# Engineering an antibody Fv against a GRAM domain

The target is the GRAM domain of cyclic GMP-binding protein D from *Dictyostelium discoideum*.

Target sequence: SSFRTKFGLSQDEVIIKRYQCKHNNMNGTLYITKHNLCFEGKFLGINKNKTIPFDRTDKILTVDKNI

Starting Fv, numbered sequentially along each chain: VH: EVQLVQSGAEVKKPGSSVKVSCKASGGTFRLYTVSWVRQAPGQGLEWMGGISPIFDATNYAQKFQGRVTITADESTSTAYMELSSLRSEDTAVYYCARGPVFFVDYIIWGQGTLVTVSS VL: NFMLTQPHSVSESPGKTVTISCTRSSGSIDSDELYWYQQRPGSAPTTVIYRGSERPSGVPDRFSGSIDSSSNSASLTISGLKTEDEADYYCQSYGDEKQPLVFGGGTKLTVL

All structures and mutation effects described here come from computation, not from experiment.

## Candidate 1

Heavy-chain T28→I and A57→V together lower computed binding. Originally, T28 grazes target R56 and A57 rests against target F43. The mutant cannot be placed reliably on the target, so contacts offer no explanation. The starting design remains the current lead.

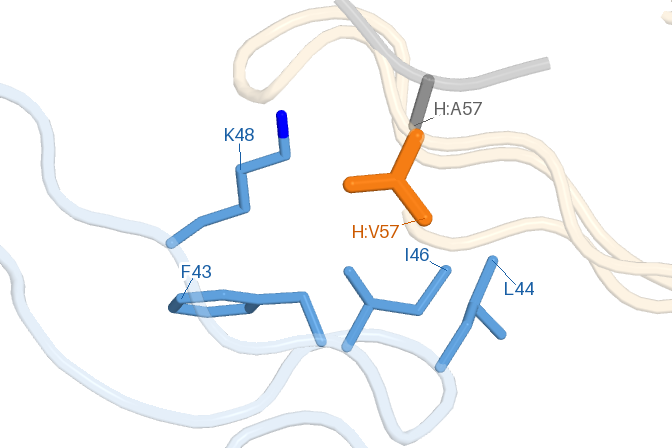
Heavy-chain A57→V near target F43, L44, I46 and K48, with the old side chain gray, the new one orange and target residues blue. Each close-up shows one of several predicted models, with close polar atoms joined by dashes; only those that persist from model to model count as bonds in the text.

## Candidate 2

With heavy-chain A57→V alone, computed binding probably goes down. In CDR-H2, valine reaches beyond target F43 to L44, I46 and K48, but the pose shifts: heavy-chain S52 leaves target F43, and heavy-chain F55 loses its backbone hydrogen bond to target K48. The extra bulk may displace its neighbours. Alanine stays.

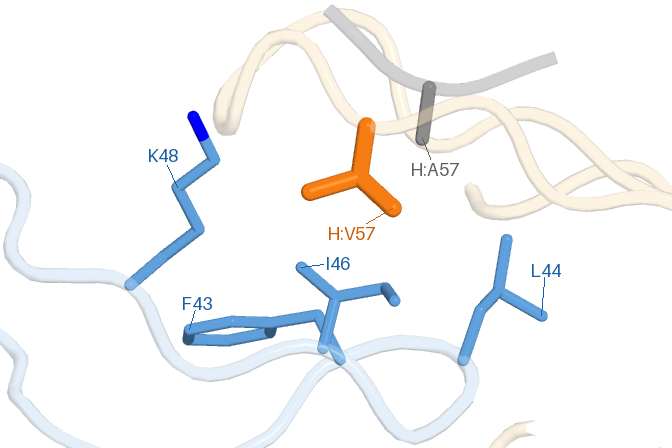
Heavy-chain A57→V beside target F43, L44, I46 and K48.

## Candidate 3

Heavy-chain S52→A joins light-chain S28→K, Y94→M and E97→K, and computed binding goes down. Methionine lacks the hydroxyl of light-chain Y94, which hydrogen-bonds to target N24. Without a dependable model of the new complex, however, the cause is unclear. None is kept.

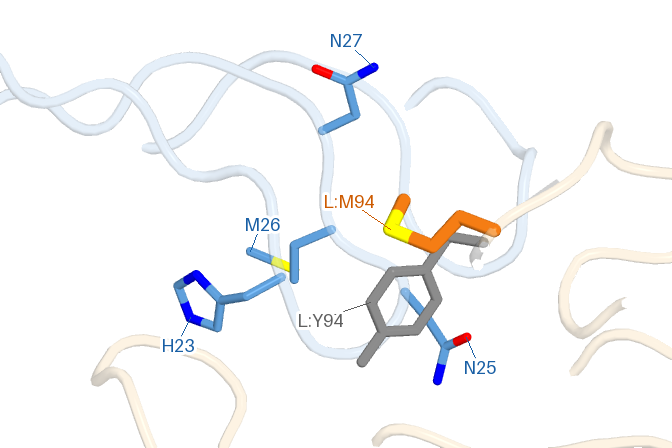
Light-chain Y94→M near target H23, N25, M26 and N27, with the old binder superimposed on the new pose.

## Candidate 4

Heavy-chain T33→I joins light-chain D32→Y, D96→N and E97→G, and computed binding goes up. In CDR-H1, threonine only brushes target F43, whereas isoleucine packs against F43 and N25, plausibly suiting the aromatic ring better.

Light-chain Y32 reaches target K22, where aspartate had no steady contact. Light-chain N96 gains hydrogen bonds to target N27 and, through backbone, K42, while light-chain G97 gives up packing on target L44. The pose shifts, and no single mutation can take the credit. This candidate becomes the current lead.

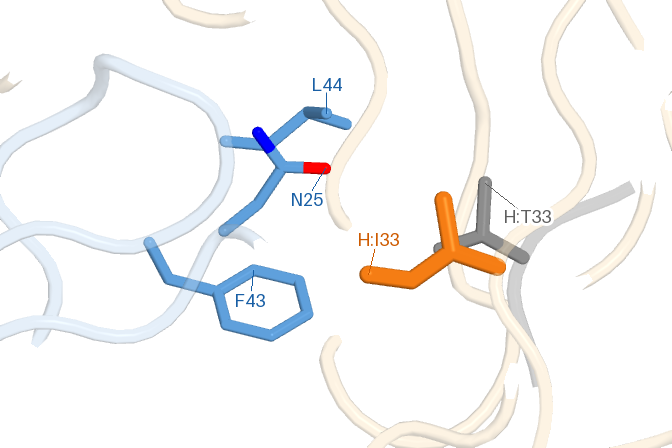
Heavy-chain T33→I beside target N25, F43 and L44.

## Candidate 5

Combining heavy-chain T28→I and A57→V with light-chain N96→D and P100→A sends computed binding down. Light-chain D96 forms a salt bridge with target K42, but the mutated positions lose hydrogen bonds to target D58, N27, K42 and N25 as the pose moves. The charge pair may not repay those losses. The current lead stands.

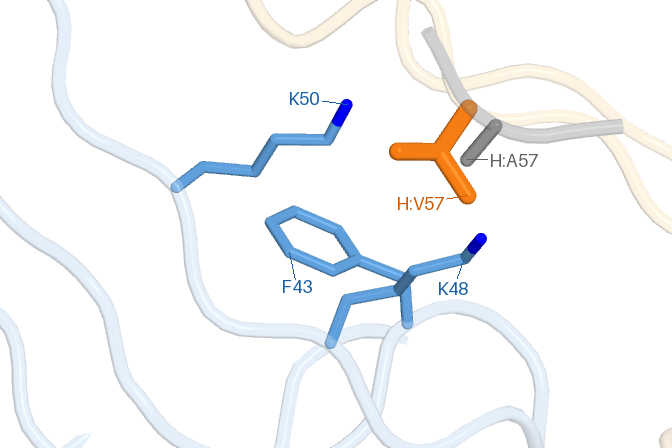
Heavy-chain A57→V near target F43, K48 and K50.

## Candidate 6

With heavy-chain L31→F and A57→V plus light-chain K98→G and P100→A, computed binding drops sharply. Heavy-chain residue 31 trades target T57 and D58 for the hydrophobic I52, I60 and I67. Meanwhile the Fv shifts, CDR-H1 loses hydrogen bonds to target R56 and D58, and light-chain residue 100 disengages. The new packing apparently cannot compensate, and the set is dropped.

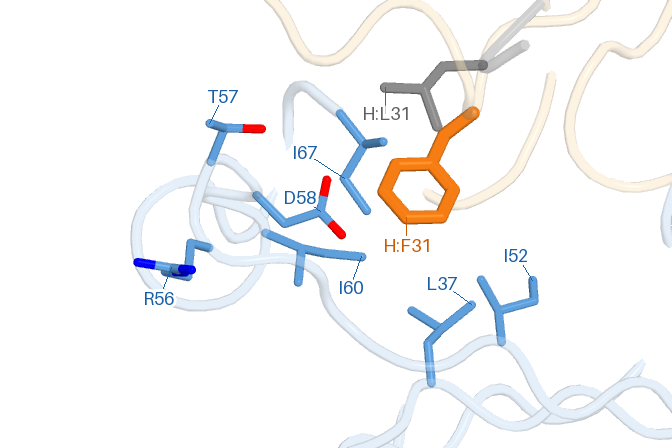
Heavy-chain L31→F among target I52, T57, D58, I60 and I67.

## Candidate 7

Heavy-chain V104→T raises computed binding. This CDR-H3 valine only skims target H23 and N66. Threonine is similar in size but hydrogen-bonds to target D64, which probably outweighs contacts lost by heavy-chain F102 and F103. The mutation enters the current lead.

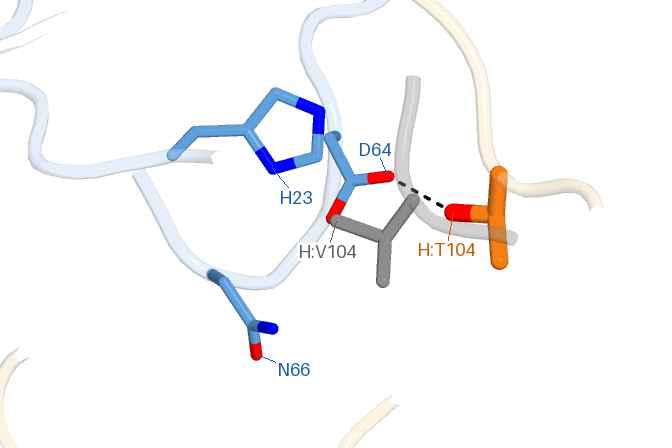
Heavy-chain V104→T near target H23, D64 and N66.

## Candidate 8

Heavy-chain T58→I leaves computed binding about the same. Both side chains merely brush target L44 and I46, and gains elsewhere, including a salt bridge from heavy-chain D56 to target K50, bring no clear benefit. The current lead is unchanged.

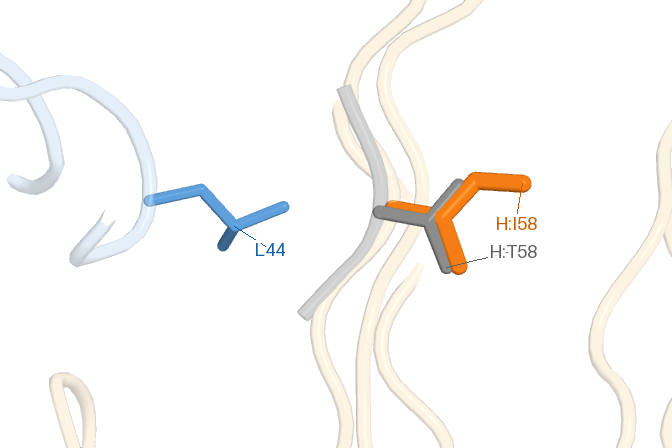
Heavy-chain T58→I beside target L44.

## Candidate 9

Heavy-chain A57→Y with light-chain Y35→N takes computed binding far down. Beforehand, the alanine packs against target F43 and the tyrosine grazes target N24. Crowding at position 57 would fit candidate 2, but no reliable pose emerges to support that inference. Both are discarded.

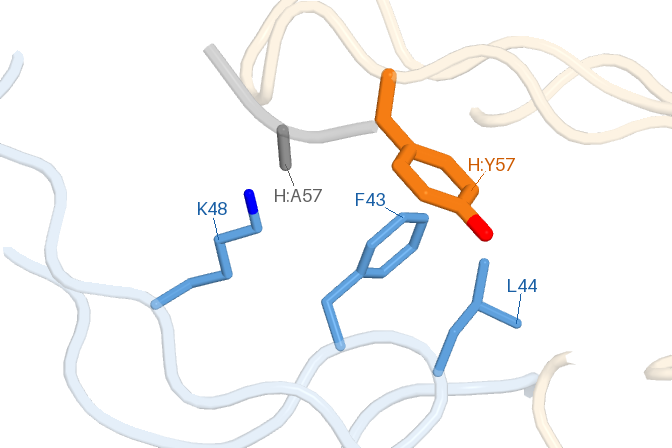
Heavy-chain A57→Y near target F43, L44 and K48.

## Candidate 10

When heavy-chain T58→I is paired with heavy-chain G99→E, computed binding goes up slightly. I58 remains peripheral, while E99 in CDR-H3 hydrogen-bonds to target N25, where glycine made no steady contact. Since T58→I alone was neutral, glutamate is the likely contributor. Both are carried forward.

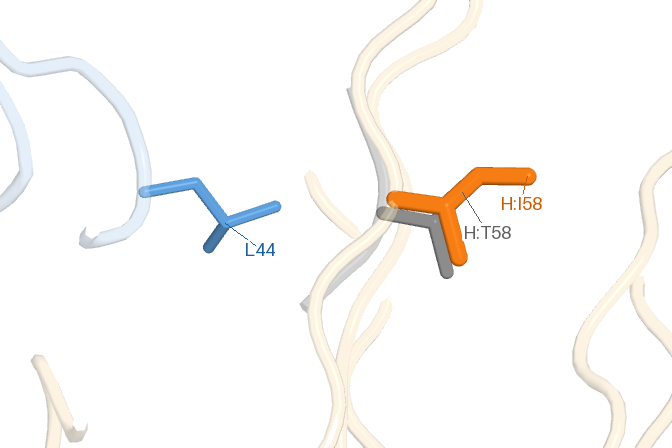
Heavy-chain T58→I next to target L44.

## Candidate 11

After heavy-chain T28→I, computed binding holds roughly level. A hydrogen bond to target D58 gives way to packing against target K59, apparently an even exchange. The current lead keeps threonine.

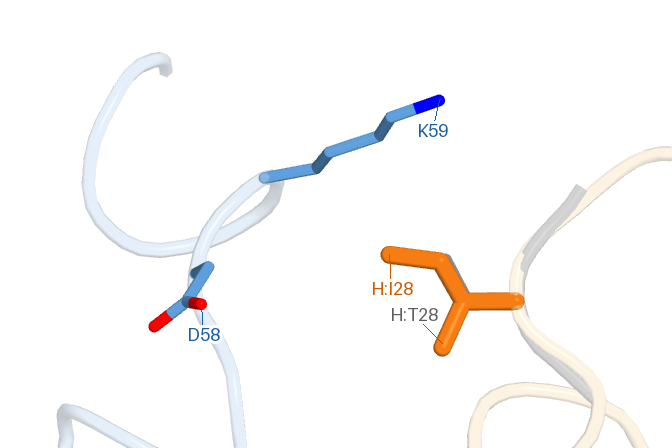
Heavy-chain T28→I beside target D58 and K59.

## Candidate 12

Heavy-chain T28→H and light-chain Y94→T bring computed binding down. Histidine preserves the hydrogen bond to target D58. Threonine bonds to the backbone of target N24 but lacks tyrosine's packing on target N25, and light-chain Y32 leaves target K22. Reduced light-chain packing may be responsible, though neither mutation is isolated. Neither is kept.

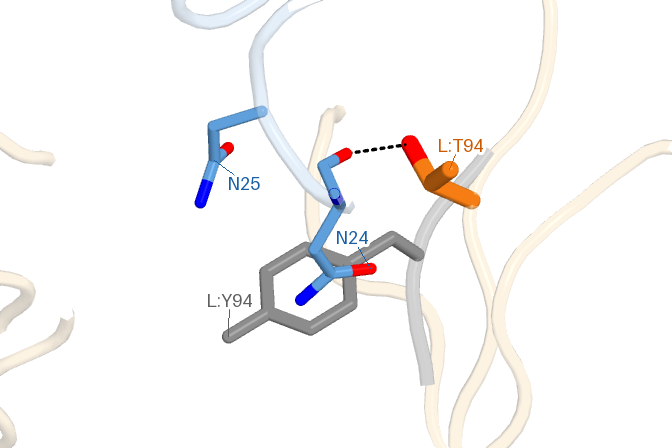
Light-chain Y94→T beside target N24 and N25.

## Candidate 13

Heavy-chain T104→V, a reversion, nudges computed binding up. In the current lead, threonine no longer bonds to target D64 and only grazes N24, whereas valine packs against target H23. Taken with candidate 7, this suggests that the hydroxyl helps only while it has a partner. Valine is carried forward.

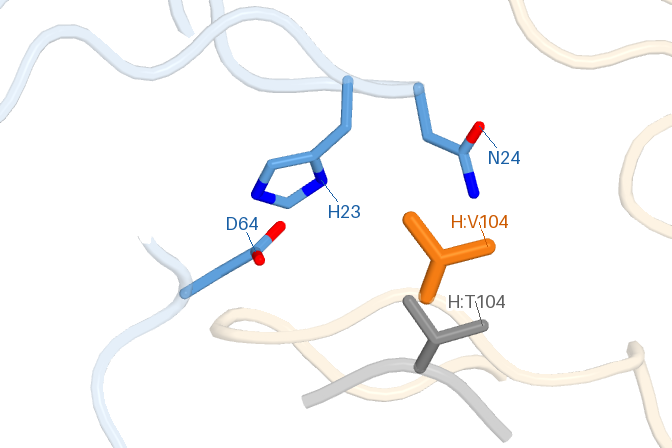
Heavy-chain T104→V near target H23, N24 and D64.

## Candidate 14

Heavy-chain L31→I accompanies light-chain Y32→D, Y94→M and N96→D, and computed binding falls steeply. Methionine spreads across target N24 to N27, but heavy-chain residue 31 loses its packing on target T57, and light-chain residue 96 its backbone hydrogen bond to target K42. These losses may contribute, though their effects cannot be separated. The current lead stays.

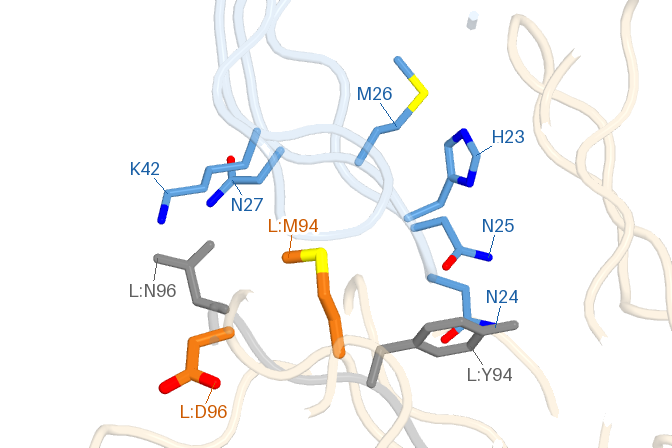
Light-chain Y94→M and N96→D near target H23 to N27 and K42.

## Candidate 15

With heavy-chain N59→M and E99→N plus light-chain Y35→Q and N96→A, computed binding goes far down. The original residues hydrogen-bond to target L44, N25, N24 and K42, respectively. Among the replacements, only heavy-chain N99 makes such a bond, to target N24. A thinner polar network is a plausible cause, and the set is rejected.

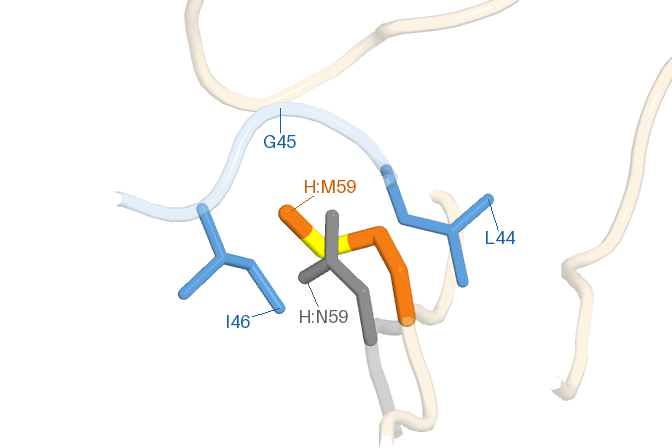
Heavy-chain N59→M beside target L44, G45 and I46.

## Candidate 16

Heavy-chain F55→V alone drives computed binding sharply down. This CDR-H2 phenylalanine lies against target M26, F39, F43, K50 and I52, with a backbone hydrogen bond to K48. Valine loses that bond and touches only target F43 and K48, so it seems too small for this largely hydrophobic patch. Phenylalanine stays.

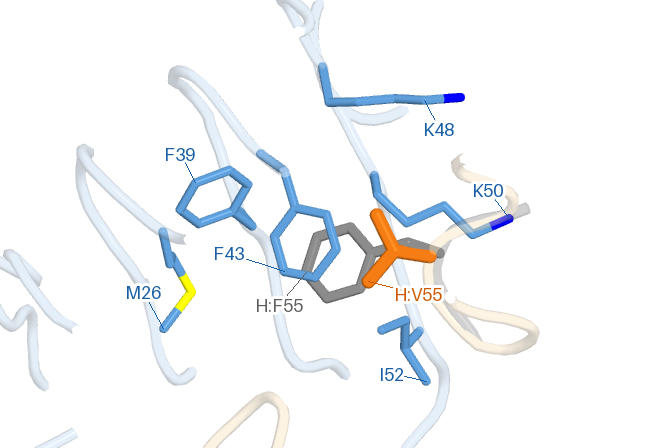
Heavy-chain F55→V among target M26, F39, F43, K48, K50 and I52.

## Candidate 17

Heavy-chain V101→H causes a large fall in computed binding. Valine packs against target F43, whereas histidine meets target M26 in a shifted pose that breaks the contacts of heavy-chain R30 with target R56. The larger, more polar ring probably fits valine's site poorly. Valine is retained.

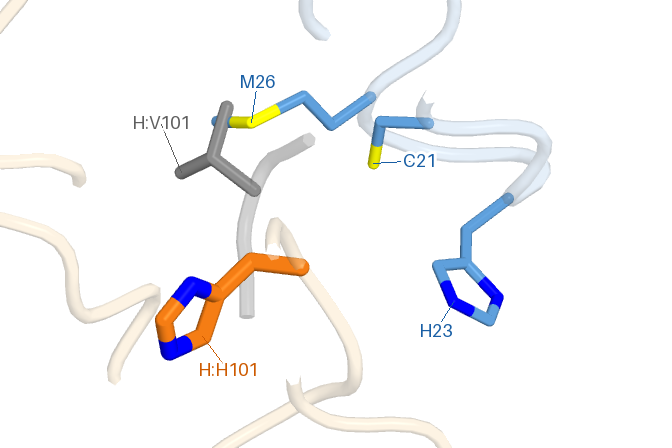
Heavy-chain V101→H near target C21, H23 and M26, with the old binder superimposed on the new pose.

## Candidate 18

Heavy-chain L31→I and F102→I, with light-chain Y94→M and G97→K, lower computed binding greatly. In the current lead, heavy-chain F102 packs against target M26 and L37, and light-chain Y94 against target N24 and N25. Removing these rings may be costly, but the new pose is too uncertain to tell. None is adopted.

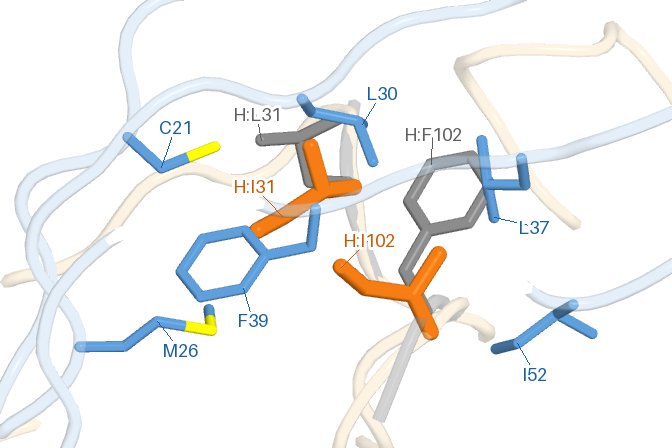
Heavy-chain F102→I and L31→I near target M26, L30, L37, F39 and I52, with the old binder superimposed on the new pose.

## What the target wants from a binder

Candidate 13 is the best design, with computed binding far above the start. It carries heavy-chain T33→I, T58→I and G99→E, and light-chain D32→Y, D96→N and E97→G.

Final Fv: VH: EVQLVQSGAEVKKPGSSVKVSCKASGGTFRLYIVSWVRQAPGQGLEWMGGISPIFDAINYAQKFQGRVTITADESTSTAYMELSSLRSEDTAVYYCAREPVFFVDYIIWGQGTLVTVSS VL: NFMLTQPHSVSESPGKTVTISCTRSSGSIDSYELYWYQQRPGSAPTTVIYRGSERPSGVPDRFSGSIDSSSNSASLTISGLKTEDEADYYCQSYGNGKQPLVFGGGTKLTVL

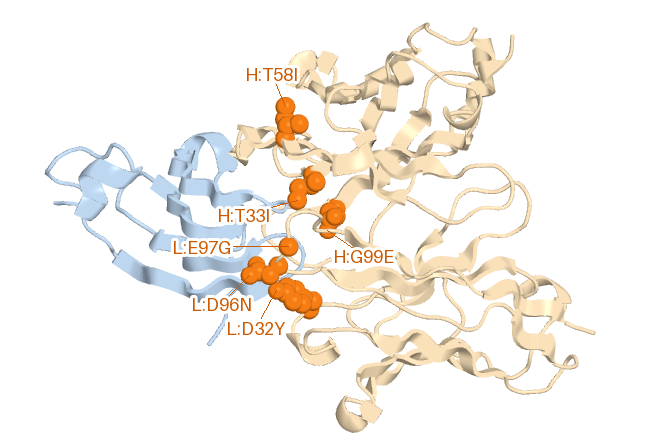
The final complex, with the target pale blue, the binder pale orange and side chains that differ from the start as orange spheres.

The predictions favor hydrophobic heavy-chain residues over target M26, L37, F39, F43 and I52. Single mutations give the clearest support to a large aromatic at position 55 and a compact nonpolar side chain at 101. Heavy-chain I33, A57 and F102 complete this core.

Around it, the favored design offers hydrogen-bond partners: heavy-chain E99 for target N25, heavy-chain N59 for target L44, light-chain Y35 for target N24 and light-chain N96 for target K42. Light-chain tyrosines 32 and 94 cover target K22, N24 and N25. Support for these choices comes from combined mutations and is less certain. Heavy-chain R30, D56 and E74 form modelled salt bridges with target D58, K50 and R56, respectively, but are never varied.

Heavy-chain positions 28 and 58 tolerate threonine or isoleucine, while the preference at 104 depends on its surroundings. The predictions argue against shrinking heavy-chain F55, placing histidine at heavy-chain 101, stripping several polar contacts at once and, more tentatively, enlarging heavy-chain A57 or replacing light-chain Y94.